Tuning a nanobody against a viral SUI1 homolog

The target was the protein translation factor SUI1 homolog from Megamimivirinae, modelled with this sequence: MLNRIIYDPFNDGLDTEQHFEKIHIKTKQRTKTKSITIIENIPEKIDLKLFLKKLKYTFHCSGSIQQNYDDDSKFIQLSGDHRELVKNFLIKNSIVKESNIVMHGY

The starting nanobody, numbered sequentially like the target and not by an antibody scheme, was: AVQLQASGGGFVQPGGSLRLSCAASGFTFELYNMGWFRQAPGKEREFVSYIGWLPGDTYYEDSVKGRFTISRDNSKNTVYLQMNSLRAEDTATYYCAAADFFGGSPRNNGLDYWGQGTQVTVSS

Predicted structure:
């Protein structure tokens, strides 16, 4: 039986990983006309390949799974500025609660 | 064109079991939420069970919880409903459905797909 990967808001403030490891959503300006969205600290339970495929489908954008130089951790990069859409997507799919999302950039 | 083909219905005694299948084509199955609904004669169609595109994302209507199990096989583009401990009130036409869900945008309102139903009849 598969466990739910969606948090249960009534069962918890004691999950120390969720309290200390927030999902970060950033935008970076690559050129005057091009930006990217970066999503970091995605929970390990989530299949990143499937998650990326869903994001690309949902937002009609390109993207890739990238790896941090320093620690081999992975993040998702999407073309364009999708910060608000990604936030709303994470909340609507109950992947994290809003208090565990950190938004960066402009 | 999207097709959802439900099968596996039939006649069964109270306490019996059936397994429904819904074969899907015409869309990227692994990215869609899938569901089972049912409609008894003279009643509105009602929700039975739902399975999301993320692993482990399942929900059940209270009257079937503990008796029915939804599952999916993305390699076969198929969703299943295992129905155990069947009761007379489970008699209905069962429909599978697919929904694309994405955050924050109403642009996909009304993009639900429905299959033709399969009849389940529970009687002695």

All structures and binding effects described here were predicted by computation, and none was measured at the bench.

In the first round the binder took on W53→D and Y59→D, and its predicted engagement with the target was severely impaired. W53, in CDR2, had lain against the target's L50, F51, K54 and F89 and hydrogen-bonded to N93, while the binder's Y59 had rested on the target's R4. With both aspartates in place, no reliable pose emerged. A small, charged side chain is probably a poor substitute for an indole on such a greasy patch, though the two replacements could not be judged separately.

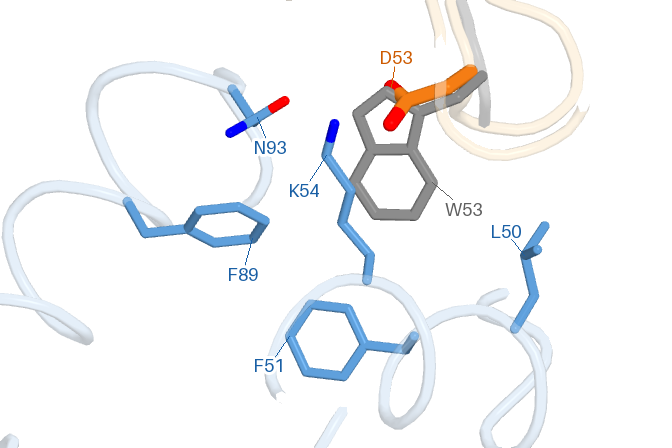
W53→D, with the variant laid onto the earlier pose, showing the old side chain in gray, the new one in orange and target residues L50, F51, K54, F89 and N93 in blue. In every panel, a dashed line is a polar contact in that particular model; the text follows the consensus of the predictions, so the two can differ.

D100→S, in CDR3, made predicted binding weaker. The aspartate had formed a salt bridge with the target's K54, whereas serine made a backbone hydrogen bond to it. The binder shifted, bringing its F102 against the target's N93, but that did not make up the difference. Removing a negative charge beside the lysine was the likely cost.

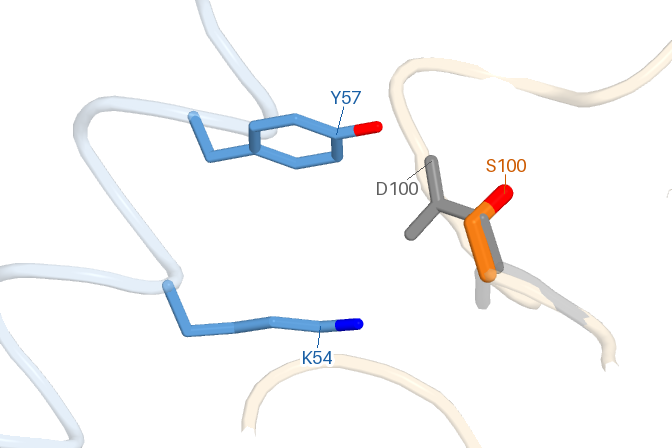
D100→S near target K54 and Y57, with the old binder laid onto the new pose.

When the binder underwent P55→G and G103→I, the complex was predicted to form less readily. P55 in CDR2 had only grazed the target's I5, as G103 in CDR3 had its K92, yet the variant could not be placed with confidence. Such faint contacts explained little. Losing a proline loosens a backbone and losing a glycine restricts one, so either loop may have changed shape.

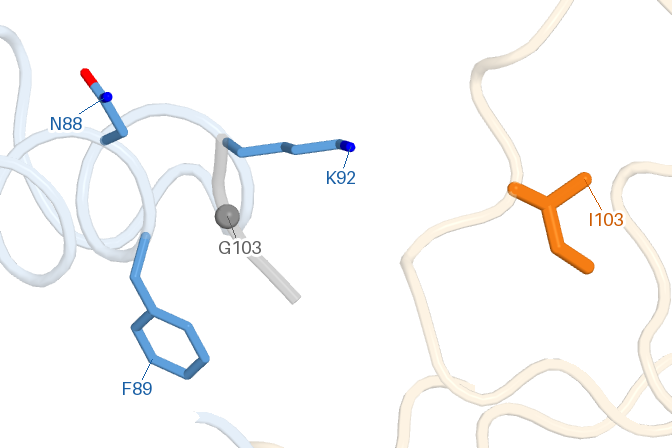
G103→I near target N88, F89 and K92, with the variant laid onto the earlier pose.

L31→I together with G56→K greatly weakened modelled binding. L31, in CDR1, had nestled among the target's K53, K54 and Y57 and made a backbone hydrogen bond to K54, while the binder's G56 had no lasting partner. The variant had no dependable pose. Isoleucine branches closer to the backbone than leucine and may have fitted badly, but a new lysine near a lysine-rich surface could also have been responsible.

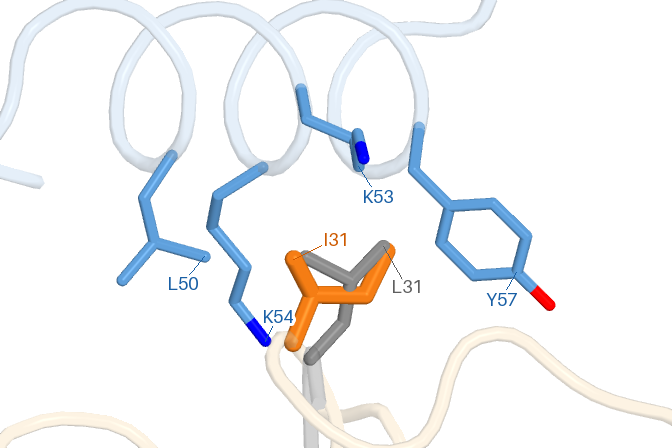
L31→I beside target L50, K53, K54 and Y57.

The prediction for L54→Y placed it far below the working design, which was still the starting sequence. This CDR2 leucine had leaned on the target's I95, a simple pairing of aliphatic side chains, and with tyrosine no convincing pose was found. Since the replacement came alone, it suggested that the spot could not accommodate a longer, rigid ring with a polar tip.

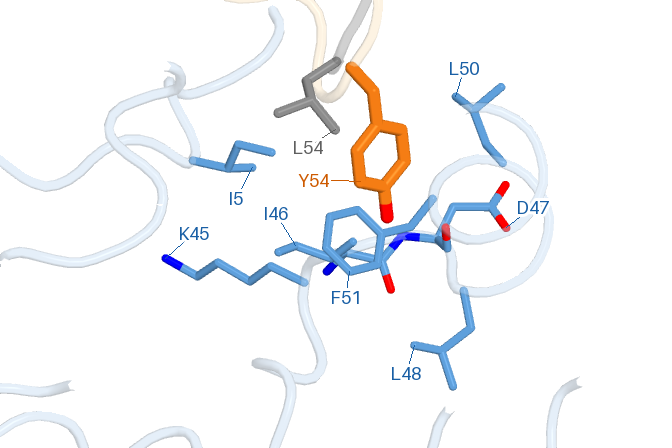
L54→Y near target I46, L48, L50 and F51, with the variant laid onto the earlier pose.

With W53→Y and G103→N, the binder's expected engagement with the target was badly impaired. The tryptophan's contacts with the target's L50, F51, K54, F89 and N93 gave way to an uncertain placement. Tyrosine is also aromatic and can donate a hydrogen bond, but it covers less surface and holds its donor elsewhere. That was a plausible cause, although the loss of G103, lightly in touch with the target's K92, may have contributed.

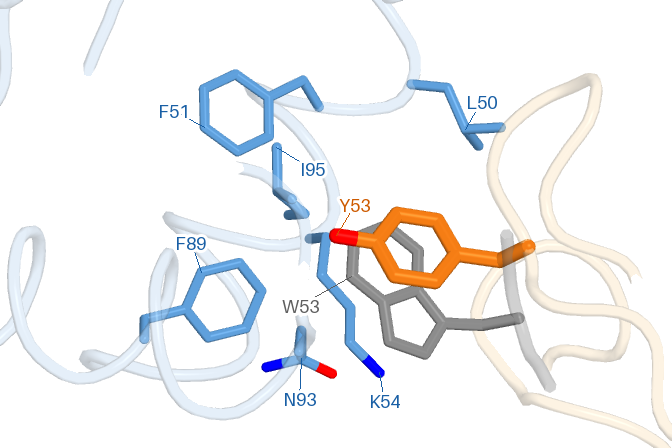
W53→Y among target L50, F51, K54, F89, N93 and I95.

L111→A made computed binding weaker. Neither leucine nor alanine at this CDR3 position kept a contact with the target, so the contacts offered no explanation. The pose did move, and the leucine may have helped support the loop from within the nanobody.

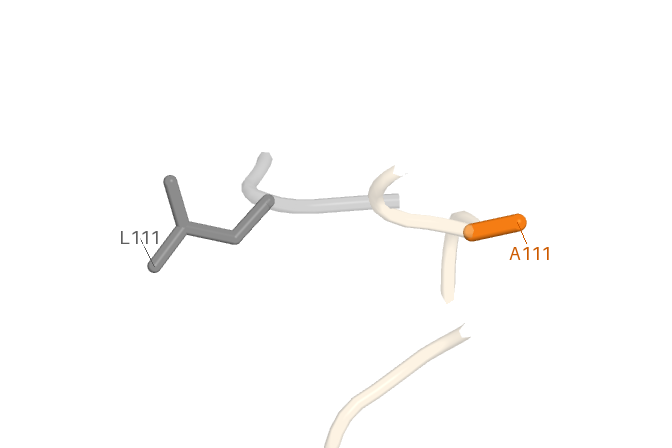
L111→A, with the old binder laid onto the new pose and no target residue near enough to draw.

After W53→V, the complex was predicted to form far less readily. Here the tryptophan was replaced on its own, and that was enough to leave the binder without a trustworthy pose. Valine is hydrophobic, but it presumably could not span the target's L50, F51, K54 and F89, and its side chain has no donor for N93. All three substitutes tried here were consistent with a need for the full indole.

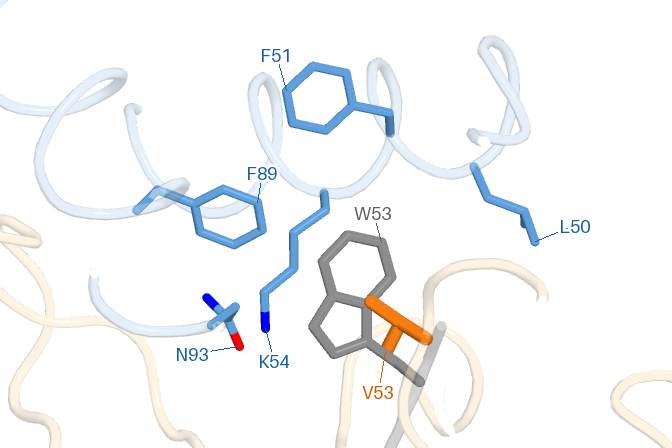
W53→V facing target L50, F51, K54, F89 and N93.

T28→P strengthened predicted binding. The CDR1 threonine had merely brushed the target's K53, whereas proline, in an adjusted pose, sat against the target's Y57, a ring already contacted by the binder's L31 and Y32. Proline pairs well with aromatic faces and may also have steadied the loop. This variant became the working design.

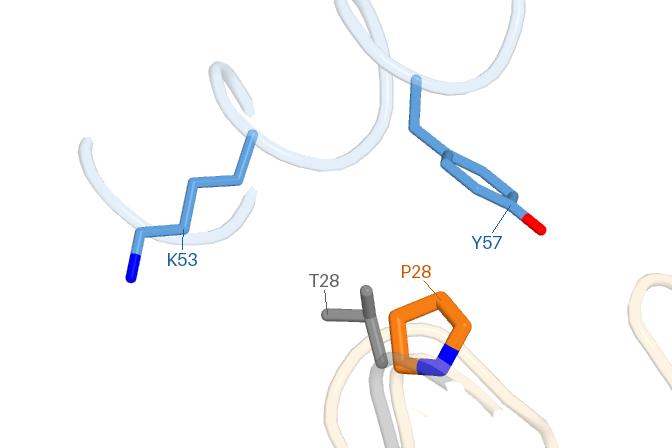
T28→P beside target K53 and Y57.

Modelled against the target, P28→R fell far below the new working design. Proline's contact with the target's Y57 was given up, and the arginine variant found no well-defined pose. A long, flexible cation near the target's K53 probably added repulsion while removing the compact ring.

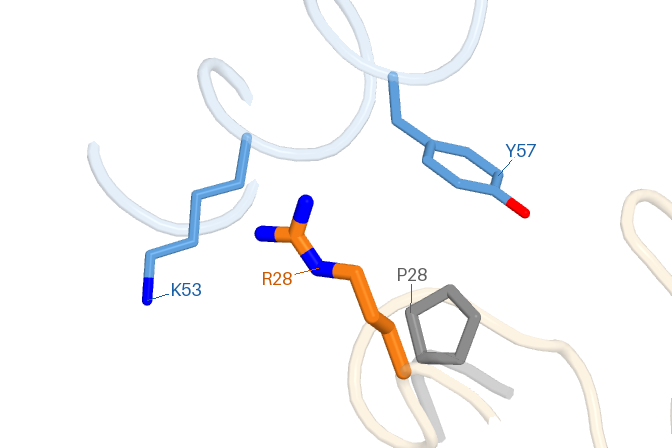
P28→R beside target K53 and Y57.

When the binder took on E30→R and Y50→F, its predicted engagement was sharply impaired. E30 in CDR1 had lain along the target's L50 and formed a salt bridge with its K53, while the binder's Y50 had only skimmed the target's R4. No secure pose remained. Reversing the charge opposite a lysine seemed the likelier cause, but the lost tyrosine hydroxyl was not tested separately.

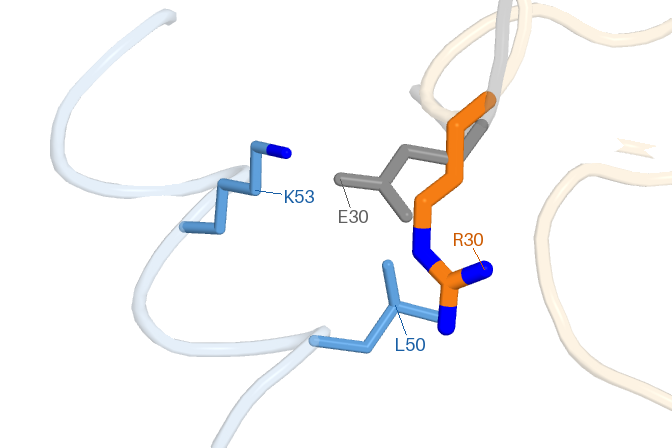
E30→R opposite target L50 and K53.

F101→Y made predicted binding little different. The CDR3 phenylalanine had contacted the target's K92 and N93, and after a shift in pose the tyrosine kept only K92. The added hydroxyl appeared to be tolerated among these polar residues without finding a partner, and the working design kept F101.

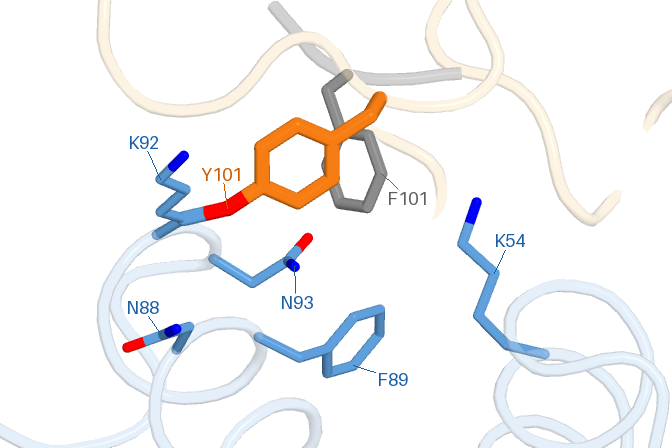
F101→Y near target K54, N88, F89, K92 and N93.

Once the binder underwent D57→R and F102→D, the complex was expected to form more readily. D57 in CDR2 had made no persistent contact, but in the shifted pose arginine reached the target's Y7 and hydrogen-bonded to the backbone of its N93 and S94. Arginine suits exposed backbone carbonyls, having both the reach and the donors that aspartate lacks. In CDR3, F102 had scarcely met the target's R4, and D102 held no steady contact. The new bonds pointed to the arginine, though neither replacement was isolated, and both entered the working design.

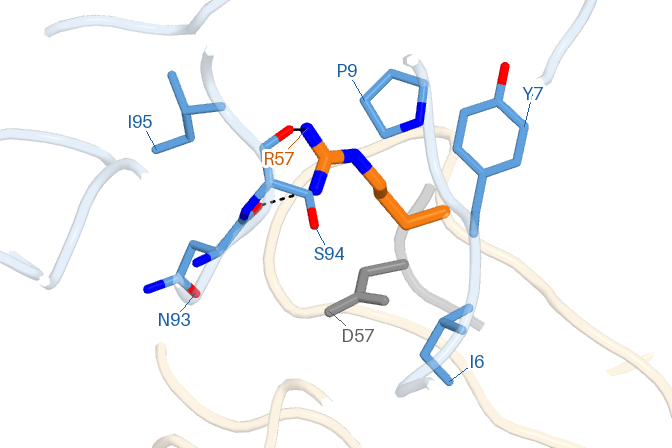
D57→R near target Y7, N93, S94 and I95.

F101→Y, tried on this new background, left modelled binding essentially unchanged. The phenylalanine by now made only glancing contact with the target's K92 and N93, and tyrosine settled against the target's I6 and N93 as the pose moved. The closer packing brought no clear benefit, and the replacement was not kept.

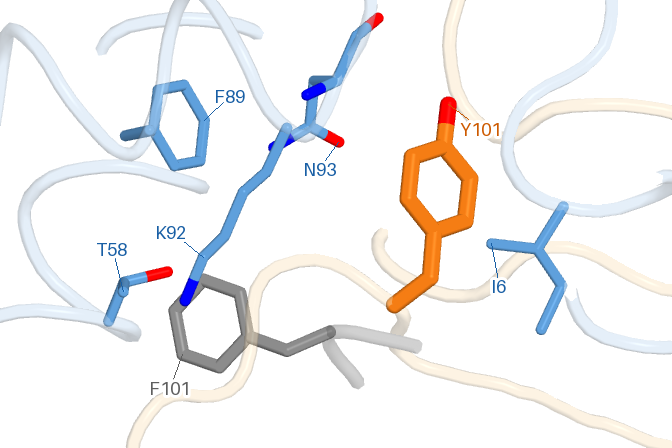
F101→Y near target I6, T58, F89, K92 and N93.

The computed ranking put P28→S with F101→H below the working design. Serine gave up proline's contact with the target's Y57, and histidine lost even the light touch on its K92 and N93. The binder moved, and its D100 no longer formed the salt bridge to the target's K54. The result fitted the earlier value of proline at position 28, although histidine may have shared the cost.

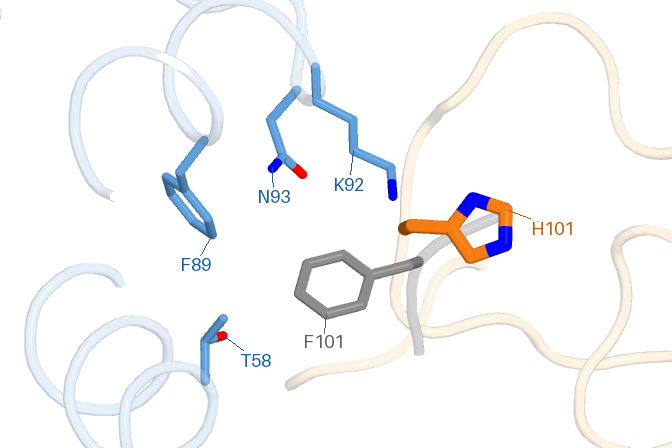
F101→H near target T58, F89, K92 and N93.

With P28→T and P106→I, predicted engagement was impaired. The restored threonine once more just brushed the target's K53, in place of proline's packing on Y57. In CDR3, P106 had hardly reached the target's L2, whereas isoleucine lay against its I5. The accompanying shift brought the binder's D102 onto the target's N93 but pulled the binder's L54 off I95. The new contacts apparently did not repay those lost.

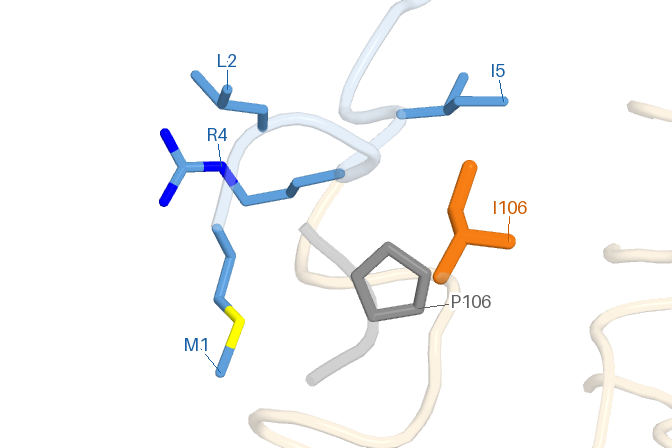
P106→I near target M1, L2, R4 and I5.

G103→V with G104→S made computed binding about the same. In a shifted pose, valine rested on the target's N93, where glycine had only grazed K92, and position 104 stayed without a regular partner. This stretch of CDR3 evidently could accept side chains, at least on this background, but gained nothing clear from them. The working design kept both glycines.

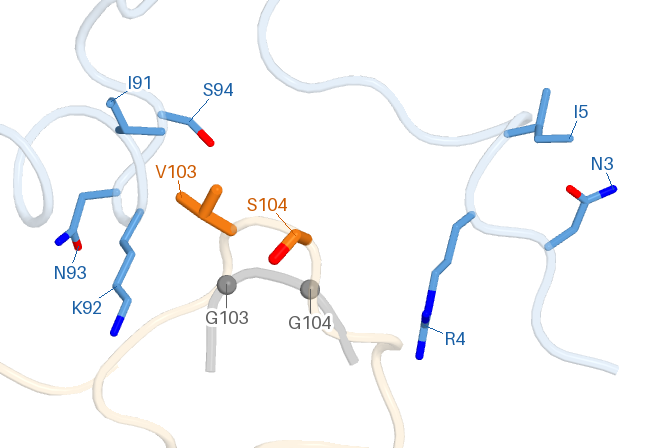
G103→V and G104→S near target R4, I5, K92, N93 and S94.

After G56→P and P106→L, the complex was predicted to form far less readily. Neither new side chain held on to the target, and the faint contact of P106 with the target's L2 disappeared. The binder's L54 slid from the target's I95 to I46 and F51, and the binder's R57 lost its hydrogen bond to the backbone of the target's N93, although D102 of the binder gained packing there. Position 56 lies between L54 and R57, so a rigid proline may have distorted CDR2, but a contribution from L106 could not be excluded.

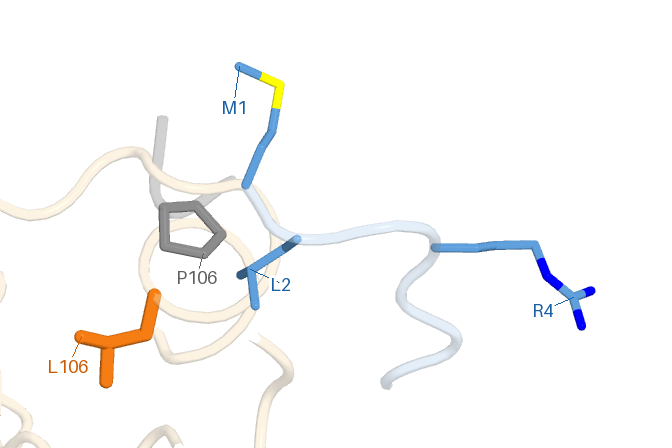
P106→L near target M1, L2 and R4.

N33→S together with F101→Y strengthened predicted binding. Position 33, in CDR1, had no stable target contact before or after, while tyrosine turned a marginal approach to the target's K92 and N93 into packing on K92. As the pose shifted, the binder's D102 gained a backbone hydrogen bond to the target's N93, and its D100 lost the salt bridge to K54. Because F101→Y alone had been neutral on this same background, the serine seemed to matter, by itself or with the tyrosine, perhaps by letting the loops settle differently. Both replacements were kept.

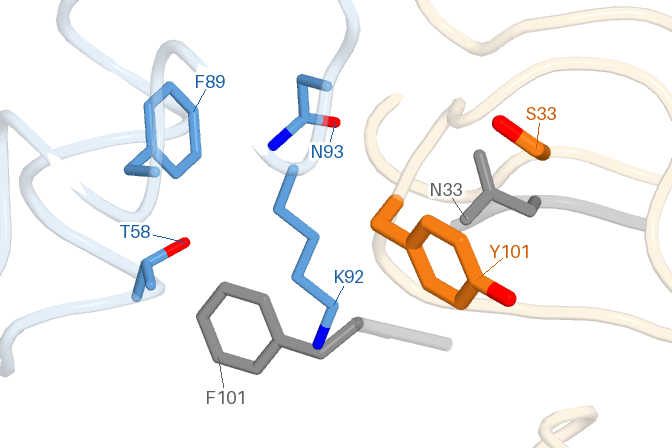
N33→S and F101→Y, with target T58, F89, K92 and N93.

The best design overall carried T28→P, N33→S, D57→R, F101→Y and F102→D, and was predicted to bind far better than the start. Its sequence was: AVQLQASGGGFVQPGGSLRLSCAASGFPFELYSMGWFRQAPGKEREFVSYIGWLPGRTYYEDSVKGRFTISRDNSKNTVYLQMNSLRAEDTATYYCAAADYDGGSPRNNGLDYWGQGTQVTVSS

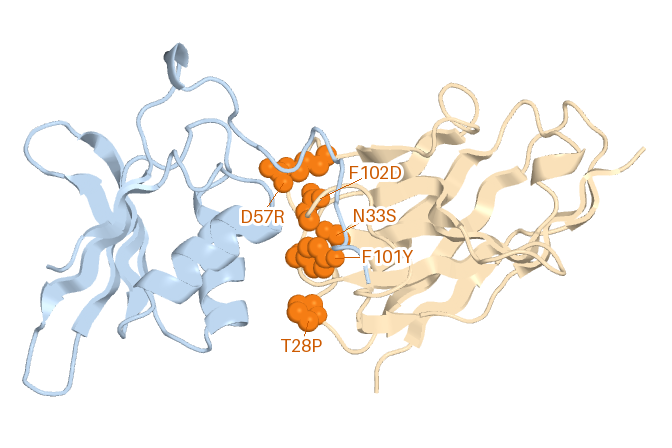
The whole final complex, with the target in pale blue, the binder in pale orange and the side chains that differ from the start as orange spheres.

Taken together, the predictions favored a binder built around tryptophan at position 53, covering the target's helical residues L50, F51, K54 and F89 and hydrogen-bonding to N93. Beside it in CDR2, they favored leucine at 54 against the target's I95 and arginine at 57 reaching the backbone of its N93 and S94. In CDR1, the preferred arrangement gathered P28, L31 and Y32 around the target's Y57, with the acidic E30 opposite the target's K53.

CDR3 was more forgiving. Aspartate was favored over serine at 100, near the target's K54, although the best design held that residue through a backbone hydrogen bond and did without the salt bridge. Phenylalanine or tyrosine served at 101 near the target's K92, with tyrosine doing best alongside serine at 33, and D102 added a backbone hydrogen bond to the target's N93.

The predictions argued against a smaller side chain at binder position 53, tyrosine at 54, giving up the proline at 28, or trimming L111 to alanine. Less certainly, since the evidence came from paired replacements, they also disfavored a positive charge at 30, isoleucine at 31, and lysine or proline in place of G56.